Reading the interface of a minibinder against a DUF3861 protein

The starting design is a helical minibinder of 90 residues that rests mainly its first and fourth helices against the target, a DUF3861 domain-containing protein. All structures and outcomes here are computed predictions, not laboratory measurements.

Target: MEKRAHQYKLTLEYLKDAKGEIQSAAPIELNFENHDDIFSIIERQKSKGLFDNLEQATEFAIGLKLFSEVMLKNRKDPLFEELAPAFGQFMKKLKAIPATDKE

Starting design: SGNLYLEILEEYKERIKKVKNKEVKEKLEKIVDKLTTMEEEDKVLRKDVEEVDKLFDELAEIGKDEKLVGDIFMFYQVMVDDAKILDKNQ

Backbone model:
């Protein structure tokens, strides 16, 4: 059975600028694919206790999967060439962090 | 192409053909074959992860000068990020 990519929509709404001024620009809507179930990744990152709060774990998980998928799609570009071994080590270390859930 | 990871693994198979060091080549072939099976079956066994990890440990010594080793290592770490690792074949 052939595995297909997961399909997502991301909506980014610009609420206030750095001076606190309310923004009324139309939201950015992005349709994208990812090989991973990002919702499962979010829950796993929340369980690790690496970040002070669950929103930060969510931000990290989403950013990580968006970046890694784009990196793989552009893997032949020299921009990503030097990063690959370091990113691999980062991912390995991240996955090795145990969940902090007990009972 | 409907599966990005299988496309990448096929590209690795072609690049491995050009690897000159026989031991490095054989270890990379084993790794890519296992990753391909994992992706095709949508199933990741702990024993297979352990074997792939061991092969990469061995490649750290003899494959230092082969850029392809680092590329496949990075891909592997990204590929298994979402994996539910099973102790038994189901």
């Amino acid at each position: 059975m052939e595995k297909r990519a997961h399909q997502y929509k991301l909506t980014l709404e610009y609420l206030k600028d750095a001076k606190g001024e309310i923004q009324s620009a139309a939201p950015i809507e992005l349709n994208f694919e990812n090989h991973d179930d990002i919702f499962s990744i979010i829950e796993r990152q929340k369980s690790k206790g690496l970040f002070d709060n669950l929103e930060q774990a969510t931000e990290f998980a989403i950013g990580l999967k968006l970046f890694s998928e784009v990196m793989l799609k552009n893997r032949k570009d020299p921009l990503f060439e030097e990063l690959a071994p370091a990113f691999g080590q980062f991912m390995k270390k991240l996955k090795a962090i145990p969940a902090t859930d007990k009972e | 192409s409907g599966n990005l990871y299988l496309e990448i693994l096929e590209e690795y198979k072609e690049r491995i053909k050009k690897v000159k060091n026989k031991e490095v080549k054989e270890k990379l072939e084993k790794i890519v074959d296992k990753l391909t099976t994992m992706e095709e079956e949508d199933k990741v066994l702990r024993k297979d992860v352990e074997e792939v990890d061991k092969l990469f440990d061995e490649l750290a010594e003899i494959g230092k000068d082969e850029k392809l080793v680092g590329d496949i290592f990075m891909f592997y770490q990204v590929m298994v990020d979402d994996a539910k690792i099973l102790d038994k074949n189901q």

The binder's first helix lies against target Leu72, Lys73 and Arg75. Its fourth runs between two helical stretches of the target, one carrying Lys65 and Leu72, the other Phe87, Met91 and Lys95. Each step makes two substitutions in the working design, the best binder so far.

1. With arginine in place of Glu7 and glycine in place of Lys67, does the binder hold more tightly or more loosely? Result: Neither; predicted binding is about the same. Position 7, in the first helix, makes no lasting contact either way. Glycine removes the fourth helix's packing against target Glu81, which appears dispensable. The working design stays.

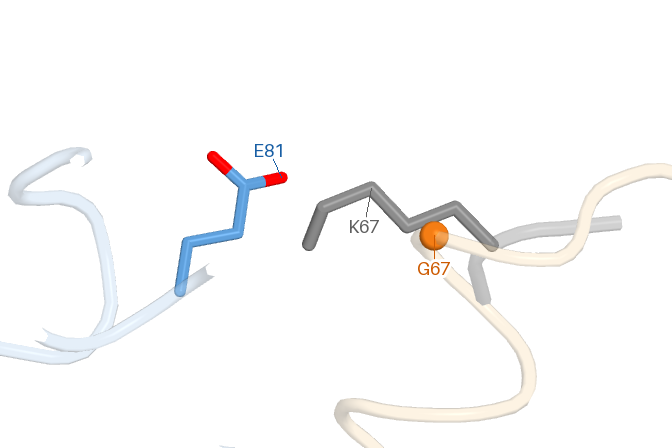
Glycine in place of Lys67 near target Glu81, with the old side chain gray, the new residue orange and target residues blue. Each close-up shows one of several predicted models, with close polar atoms joined by dashes; the text goes by what most predictions agree on, which may be fewer bonds.

2. Briefly, what do leucine in place of Met74 and serine in place of Asp82 do to binding? Result: They are predicted to impair it. In the fourth helix, Leu74 keeps most of methionine's contacts but misses target Leu72, perhaps for lack of reach. In the following loop, Ser82 trades a hydrogen bond to target Asp37's backbone for one to target Asp36.

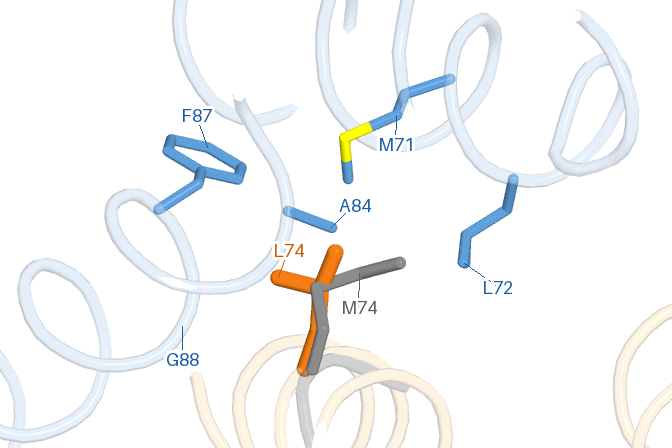
Leucine in place of Met74, among target Met71, Leu72, Ala84 and Phe87.

3. Would phenylalanine in place of Asp81 and tyrosine in place of Asp82 weaken binding? Result: No, it is modelled as about equal, and neither is kept. Phe81, ending the fourth helix, exchanges a salt bridge with target Lys65 for nonpolar contact with target Leu64, Met91 and Leu94. Tyr82 loses the bond to target Asp37, and binder Gln77 its bonds to target Lys95, so gains and losses may cancel.

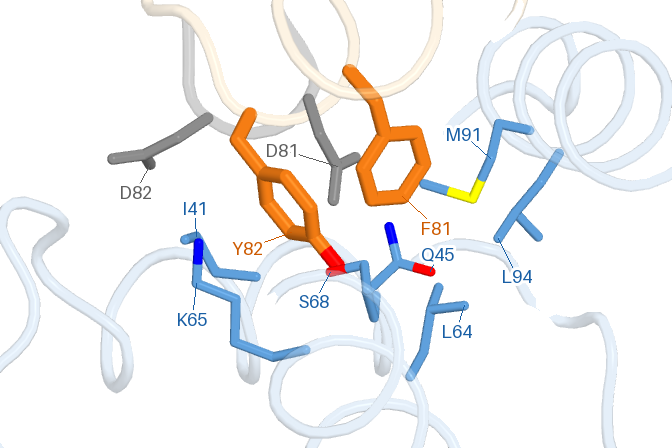
Phenylalanine in place of Asp81 and tyrosine in place of Asp82, near target Ile41, Leu64, Lys65 and Met91.

4. Is binding tighter or looser with phenylalanine in place of both Gln77 and Asp81? Result: Tighter, by prediction, and both enter the working design. Phe77 gives up hydrogen bonding to lie against target Met91, Lys92 and Lys95, whose long carbon chains suit a ring. Phe81 settles among target Ile41, Leu64, Lys65, Met91 and Leu94, a largely nonpolar pocket, and removes a negative charge from beside target Asp36.

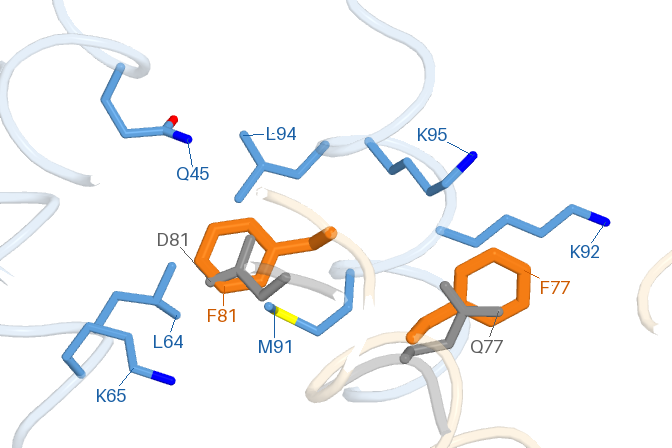
Phenylalanine in place of Gln77 and Asp81, near target Leu64, Met91, Lys92 and Lys95.

5. In short, how do aspartate in place of Glu11 and isoleucine in place of Val78 affect binding? Result: They improve it in the model, and both carry forward. Asp11 preserves the first helix's salt bridge to target Arg75. On the fourth helix, valine meets only target Phe87, whereas Ile78 also reaches target Ser68 and Leu72. Fuller packing may help, though the two effects cannot be separated.

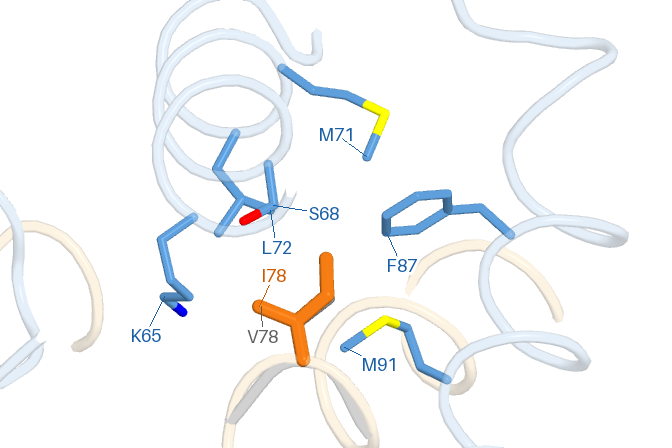
Isoleucine in place of Val78, near target Ser68, Leu72 and Phe87.

6. Would the binder hold less well with aspartate in place of Phe73 and serine in place of Ala83? Result: Yes, far less well, as computed. Phe73, on the fourth helix, covers target Gly88 and Gln89, while aspartate only grazes the latter. Glycine leaves a flat surface that plausibly suits a ring better than a charge. Loop position 83 just brushes target Arg44 either way.

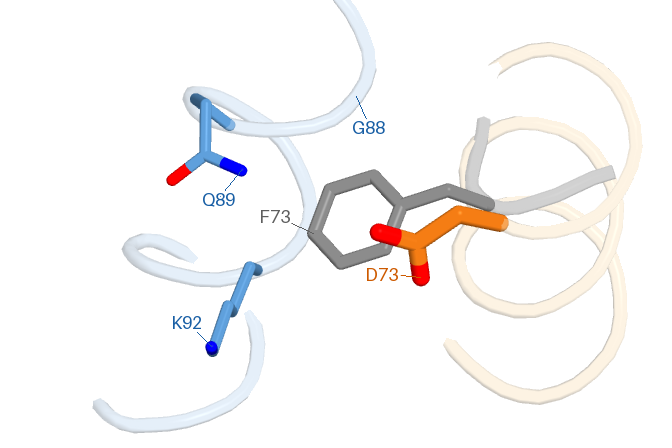
Aspartate in place of Phe73, near target Gly88, Gln89 and Lys92.

7. Do isoleucine in place of Gly2 and lysine in place of Leu4 tighten or loosen the grip? Result: They are predicted to loosen it. Binder position 2 has little contact to lose. Leu4, in the first helix, rests against target Glu69 and Lys73, but lysine holds neither, suggesting that packing matters more here than a possible charge pair.

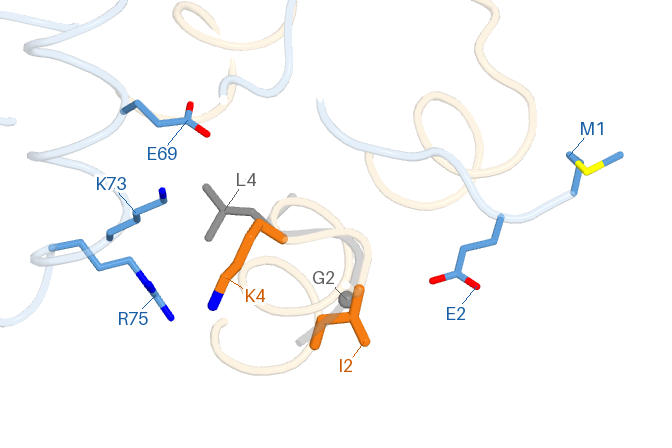
Isoleucine in place of Gly2 and lysine in place of Leu4, with target Met1, Glu69 and Lys73.

8. What of tyrosine in place of Leu4 and proline in place of Ile78? Result: They greatly impair predicted binding. Tyr4 retains leucine's contacts and adds a hydrogen bond to target Glu69. Pro78 loses target Ser68 and Leu72, and binder Met74 and Phe77 shed contacts too. Proline lacks a backbone amide hydrogen and probably distorts the fourth helix.

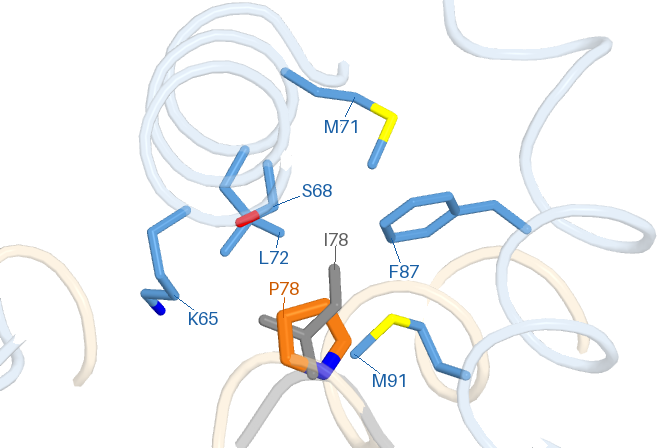
Proline in place of Ile78, near target Ser68, Leu72 and Phe87.

9. Would serine in place of Glu7 and methionine in place of Phe77 weaken binding? Result: Yes, the model expects so. Binder position 7 stays peripheral. Met77 touches target Gly88 and Lys92 but leaves target Met91 and Lys95, so a flexible chain may cover this patch less well than a ring.

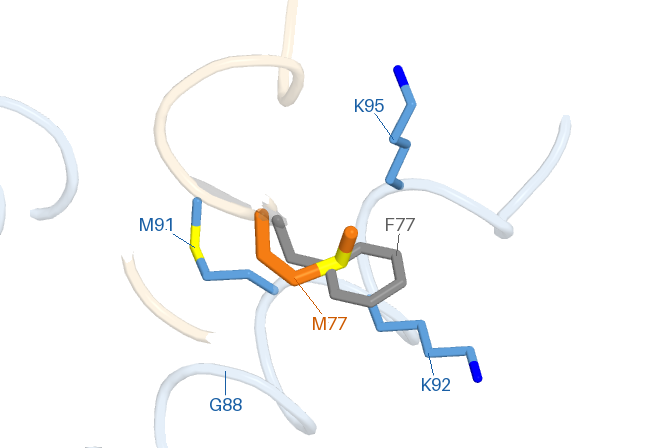
Methionine in place of Phe77, near target Gly88, Met91, Lys92 and Lys95.

10. With tyrosine in place of Glu39 and tryptophan in place of Phe81, is the hold tighter or looser? Result: Far looser, by prediction. In the second helix, Tyr39 trades a hydrogen bond to target His35 for packing there and a backbone hydrogen bond with target Lys3. Trp81 keeps most pocket contacts, exchanging target Lys95 for Gln45. The contacts do not explain so large a loss, though crowding is possible.

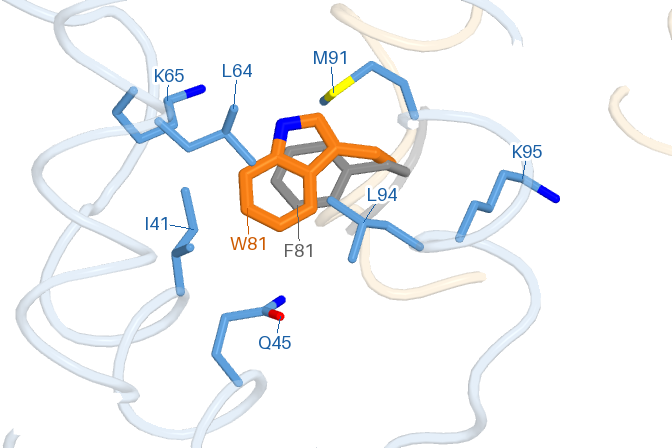
Tryptophan in place of Phe81, among target Ile41, Gln45, Leu64 and Met91.

11. Briefly, what follows from threonine in place of Tyr5 and aspartate in place of Phe77? Result: Modelled binding falls sharply. Tyr5, in the first helix, lies against target His35 and Leu72; threonine scarcely reaches the histidine. Asp77 forms a salt bridge with target Lys95 but loses target Met91. The charge pair apparently cannot make up for two missing rings.

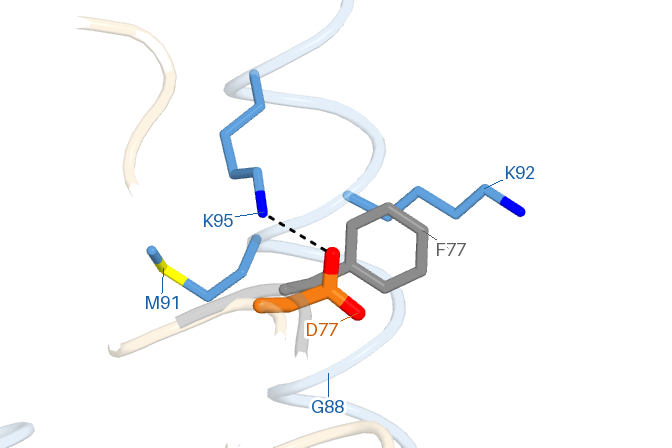
Aspartate in place of Phe77, near target Met91, Lys92 and Lys95.

12. Would the binder fare worse with tyrosine in place of Asp42 and leucine in place of Asp82? Result: Yes, predicted binding is much weaker. Tyr42 gives its loop a contact with target Arg4. Leu82 forfeits the salt bridge to target Arg44 and reaches target Leu64 and Met91, possibly competing with binder Phe81, which loses target Ile41.

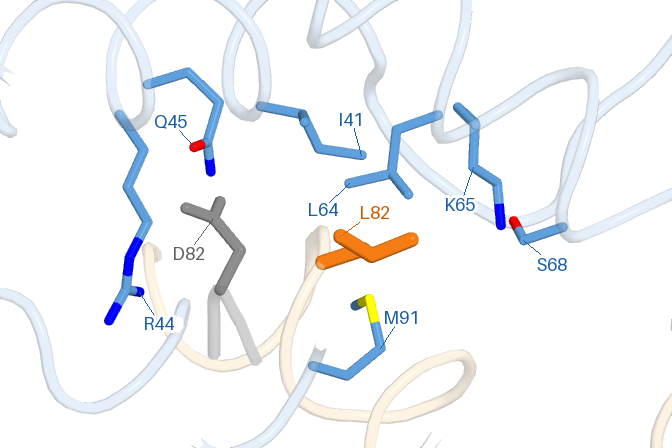
Leucine in place of Asp82, near target Ile41, Arg44, Leu64 and Met91.

13. Is binding tighter or looser with aspartate in place of Leu4 and tyrosine in place of Phe81? Result: Looser, as modelled. Asp4 leaves target Glu69 and Lys73 for target Lys3, perhaps repelled by the glutamate. Tyr81 loses target Ile41 and Lys95, and its hydroxyl may be awkward in a nonpolar pocket.

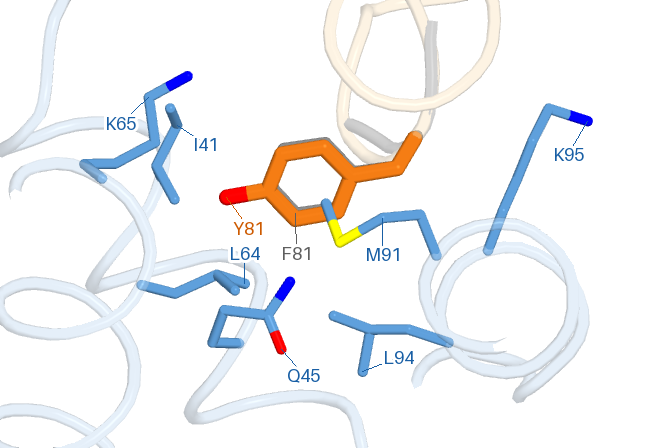
Tyrosine in place of Phe81, among target Ile41, Leu64, Met91 and Leu94.

14. How do tyrosine in place of Val80 and aspartate in place of Ala83 affect binding? Result: They are predicted to impair it severely. On the fourth helix, Tyr80 swaps packing against target Lys95 for a backbone hydrogen bond to it. Asp83 loses a faint contact with target Arg44. These small changes leave the size of the drop unexplained.

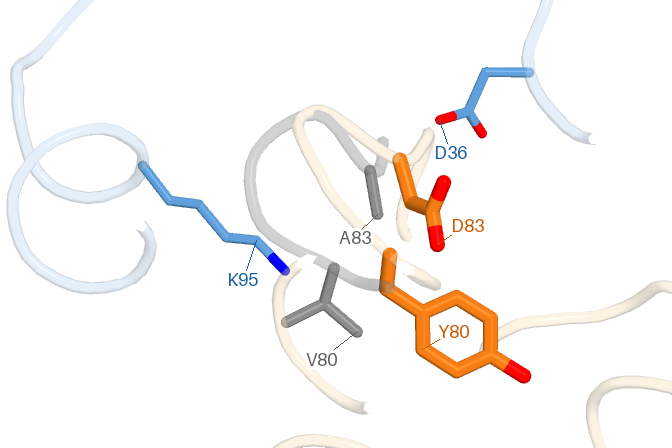
Tyrosine in place of Val80 and aspartate in place of Ala83, with target Asp36 and Lys95.

15. Would aspartate in place of Phe81 and isoleucine in place of Lys84 make the binder hold less well? Result: Yes, in the model. Asp81 regains its salt bridge to target Lys65 but packs against only Met91 in the target's pocket, and both it and binder Asp82 sit near the like charge of target Asp36. Binder loop position 84 remains marginal, so lost packing and repulsion seem the likelier causes.

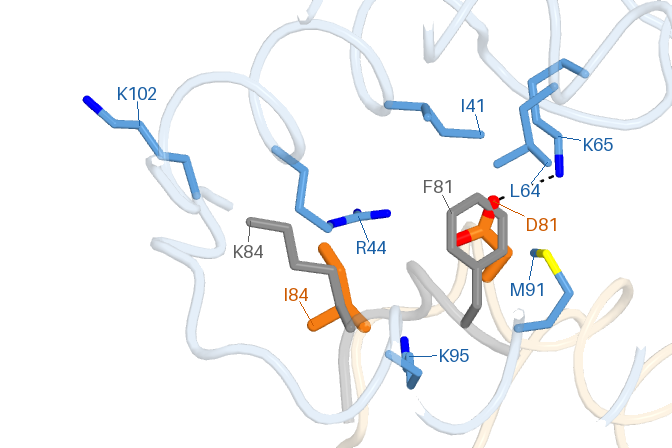
Aspartate in place of Phe81 and isoleucine in place of Lys84, with target Arg44, Lys65, Met91 and Lys102.

16. Do glycine in place of Leu4 and glutamate in place of Ala83 tighten or loosen binding? Result: They loosen it greatly, by prediction. Glycine has no side chain to lay against target Glu69 and Lys73, while Glu83 brings a negative charge near target Asp36. Either could contribute.

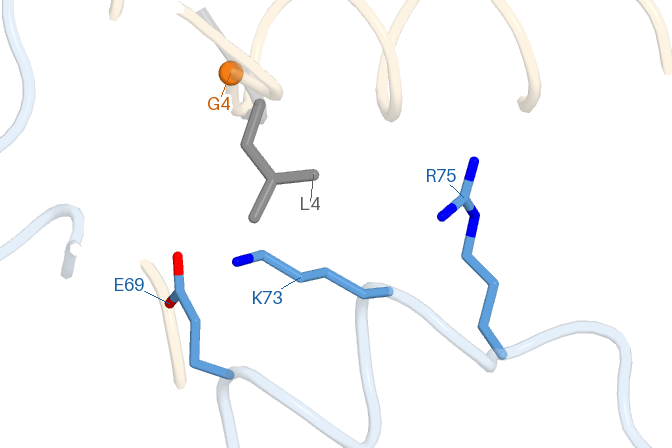
Glycine in place of Leu4, near target Glu69, Lys73 and Arg75.

17. And asparagine in place of Tyr5 with arginine in place of Phe81? Result: Predicted binding is far poorer. The model cannot place this binder reliably, so its contacts are unknown. Removing the ring beside target His35 and Leu72 and offering a charge to the nonpolar pocket are both plausible costs.

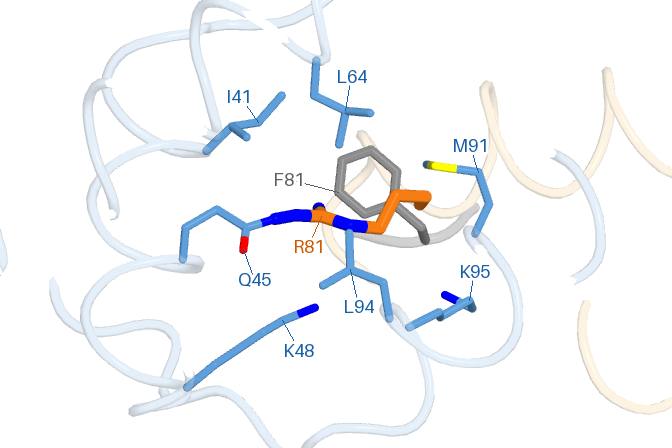
Arginine in place of Phe81, with target Ile41, Leu64, Met91 and Leu94.

18. Would asparagine in place of Asp42 and isoleucine in place of Phe81 weaken binding? Result: Yes, as computed. Asn42 adds a hydrogen bond to target Arg4. Ile81 retains target Met91, Leu94 and Lys95 but misses target Ile41, Leu64 and Lys65, suggesting that it is too short to span the pocket.

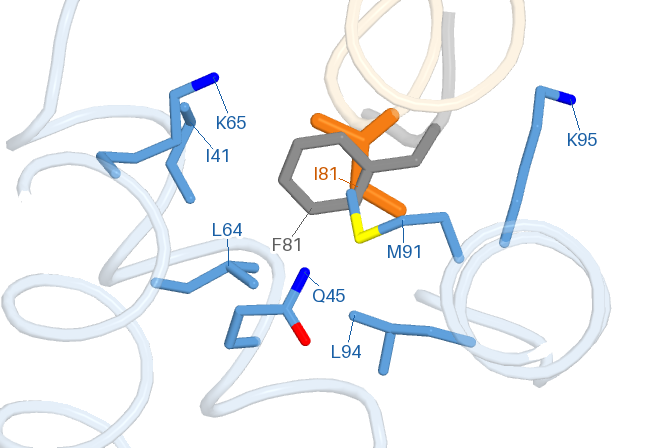
Isoleucine in place of Phe81, among target Ile41, Leu64, Met91 and Leu94.

19. With serine in place of Asp71 and isoleucine in place of Val80, does the binder hold more tightly or more loosely? Result: More tightly, by prediction, and both are kept. Position 71, on the fourth helix, only skims the target either way. Ile80 keeps valine's packing against target Lys95 and adds a backbone hydrogen bond to it. Binder Met74 and Phe77 lose some packing, however, so the contacts explain the gain only partly.

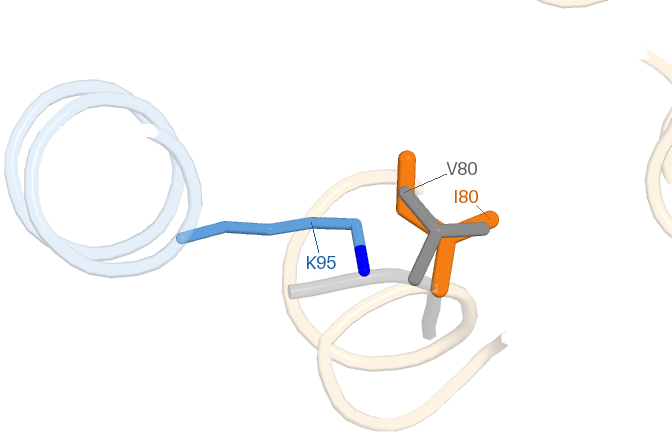
Isoleucine in place of Val80, beside target Lys95.

The working design after step 19 is the best overall and is predicted to bind far better than the start. It carries Asp11, Ser71, Phe77, Ile78, Ile80 and Phe81.

Final design: SGNLYLEILEDYKERIKKVKNKEVKEKLEKIVDKLTTMEEEDKVLRKDVEEVDKLFDELAEIGKDEKLVGSIFMFYFIMIFDAKILDKNQ

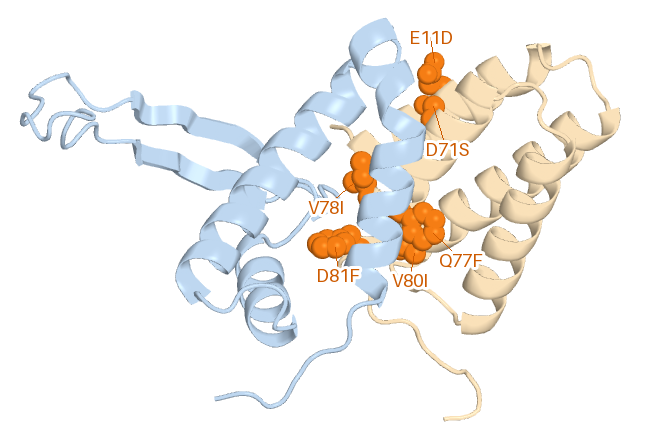
The whole final complex, with the target pale blue, the binder pale orange and side chains that differ from the start as orange spheres.

What, then, does this target want? Because substitutions come in pairs, each preference is an inference. The predictions favor a nonpolar face on the binder's fourth helix: phenylalanine at 73 and 77, methionine at 74, isoleucine at 78 and 80, and phenylalanine at 81 to span the pocket between target Ile41, Leu64 and Met91. On the binder's first helix they favor leucine at 4, tyrosine at 5 and an acid at 11 facing target Arg75. In the loop after the fourth helix, aspartate at 82 suits target Arg44.

The predictions disfavor proline within the binder's fourth helix, charges in place of its interface rings or Leu4, and acids at binder position 83, near target Asp36. At binder position 81, shape seems to matter as well as nonpolar character, since variants carrying a larger ring, a hydroxylated ring or a shorter branched chain all rank below the design with phenylalanine.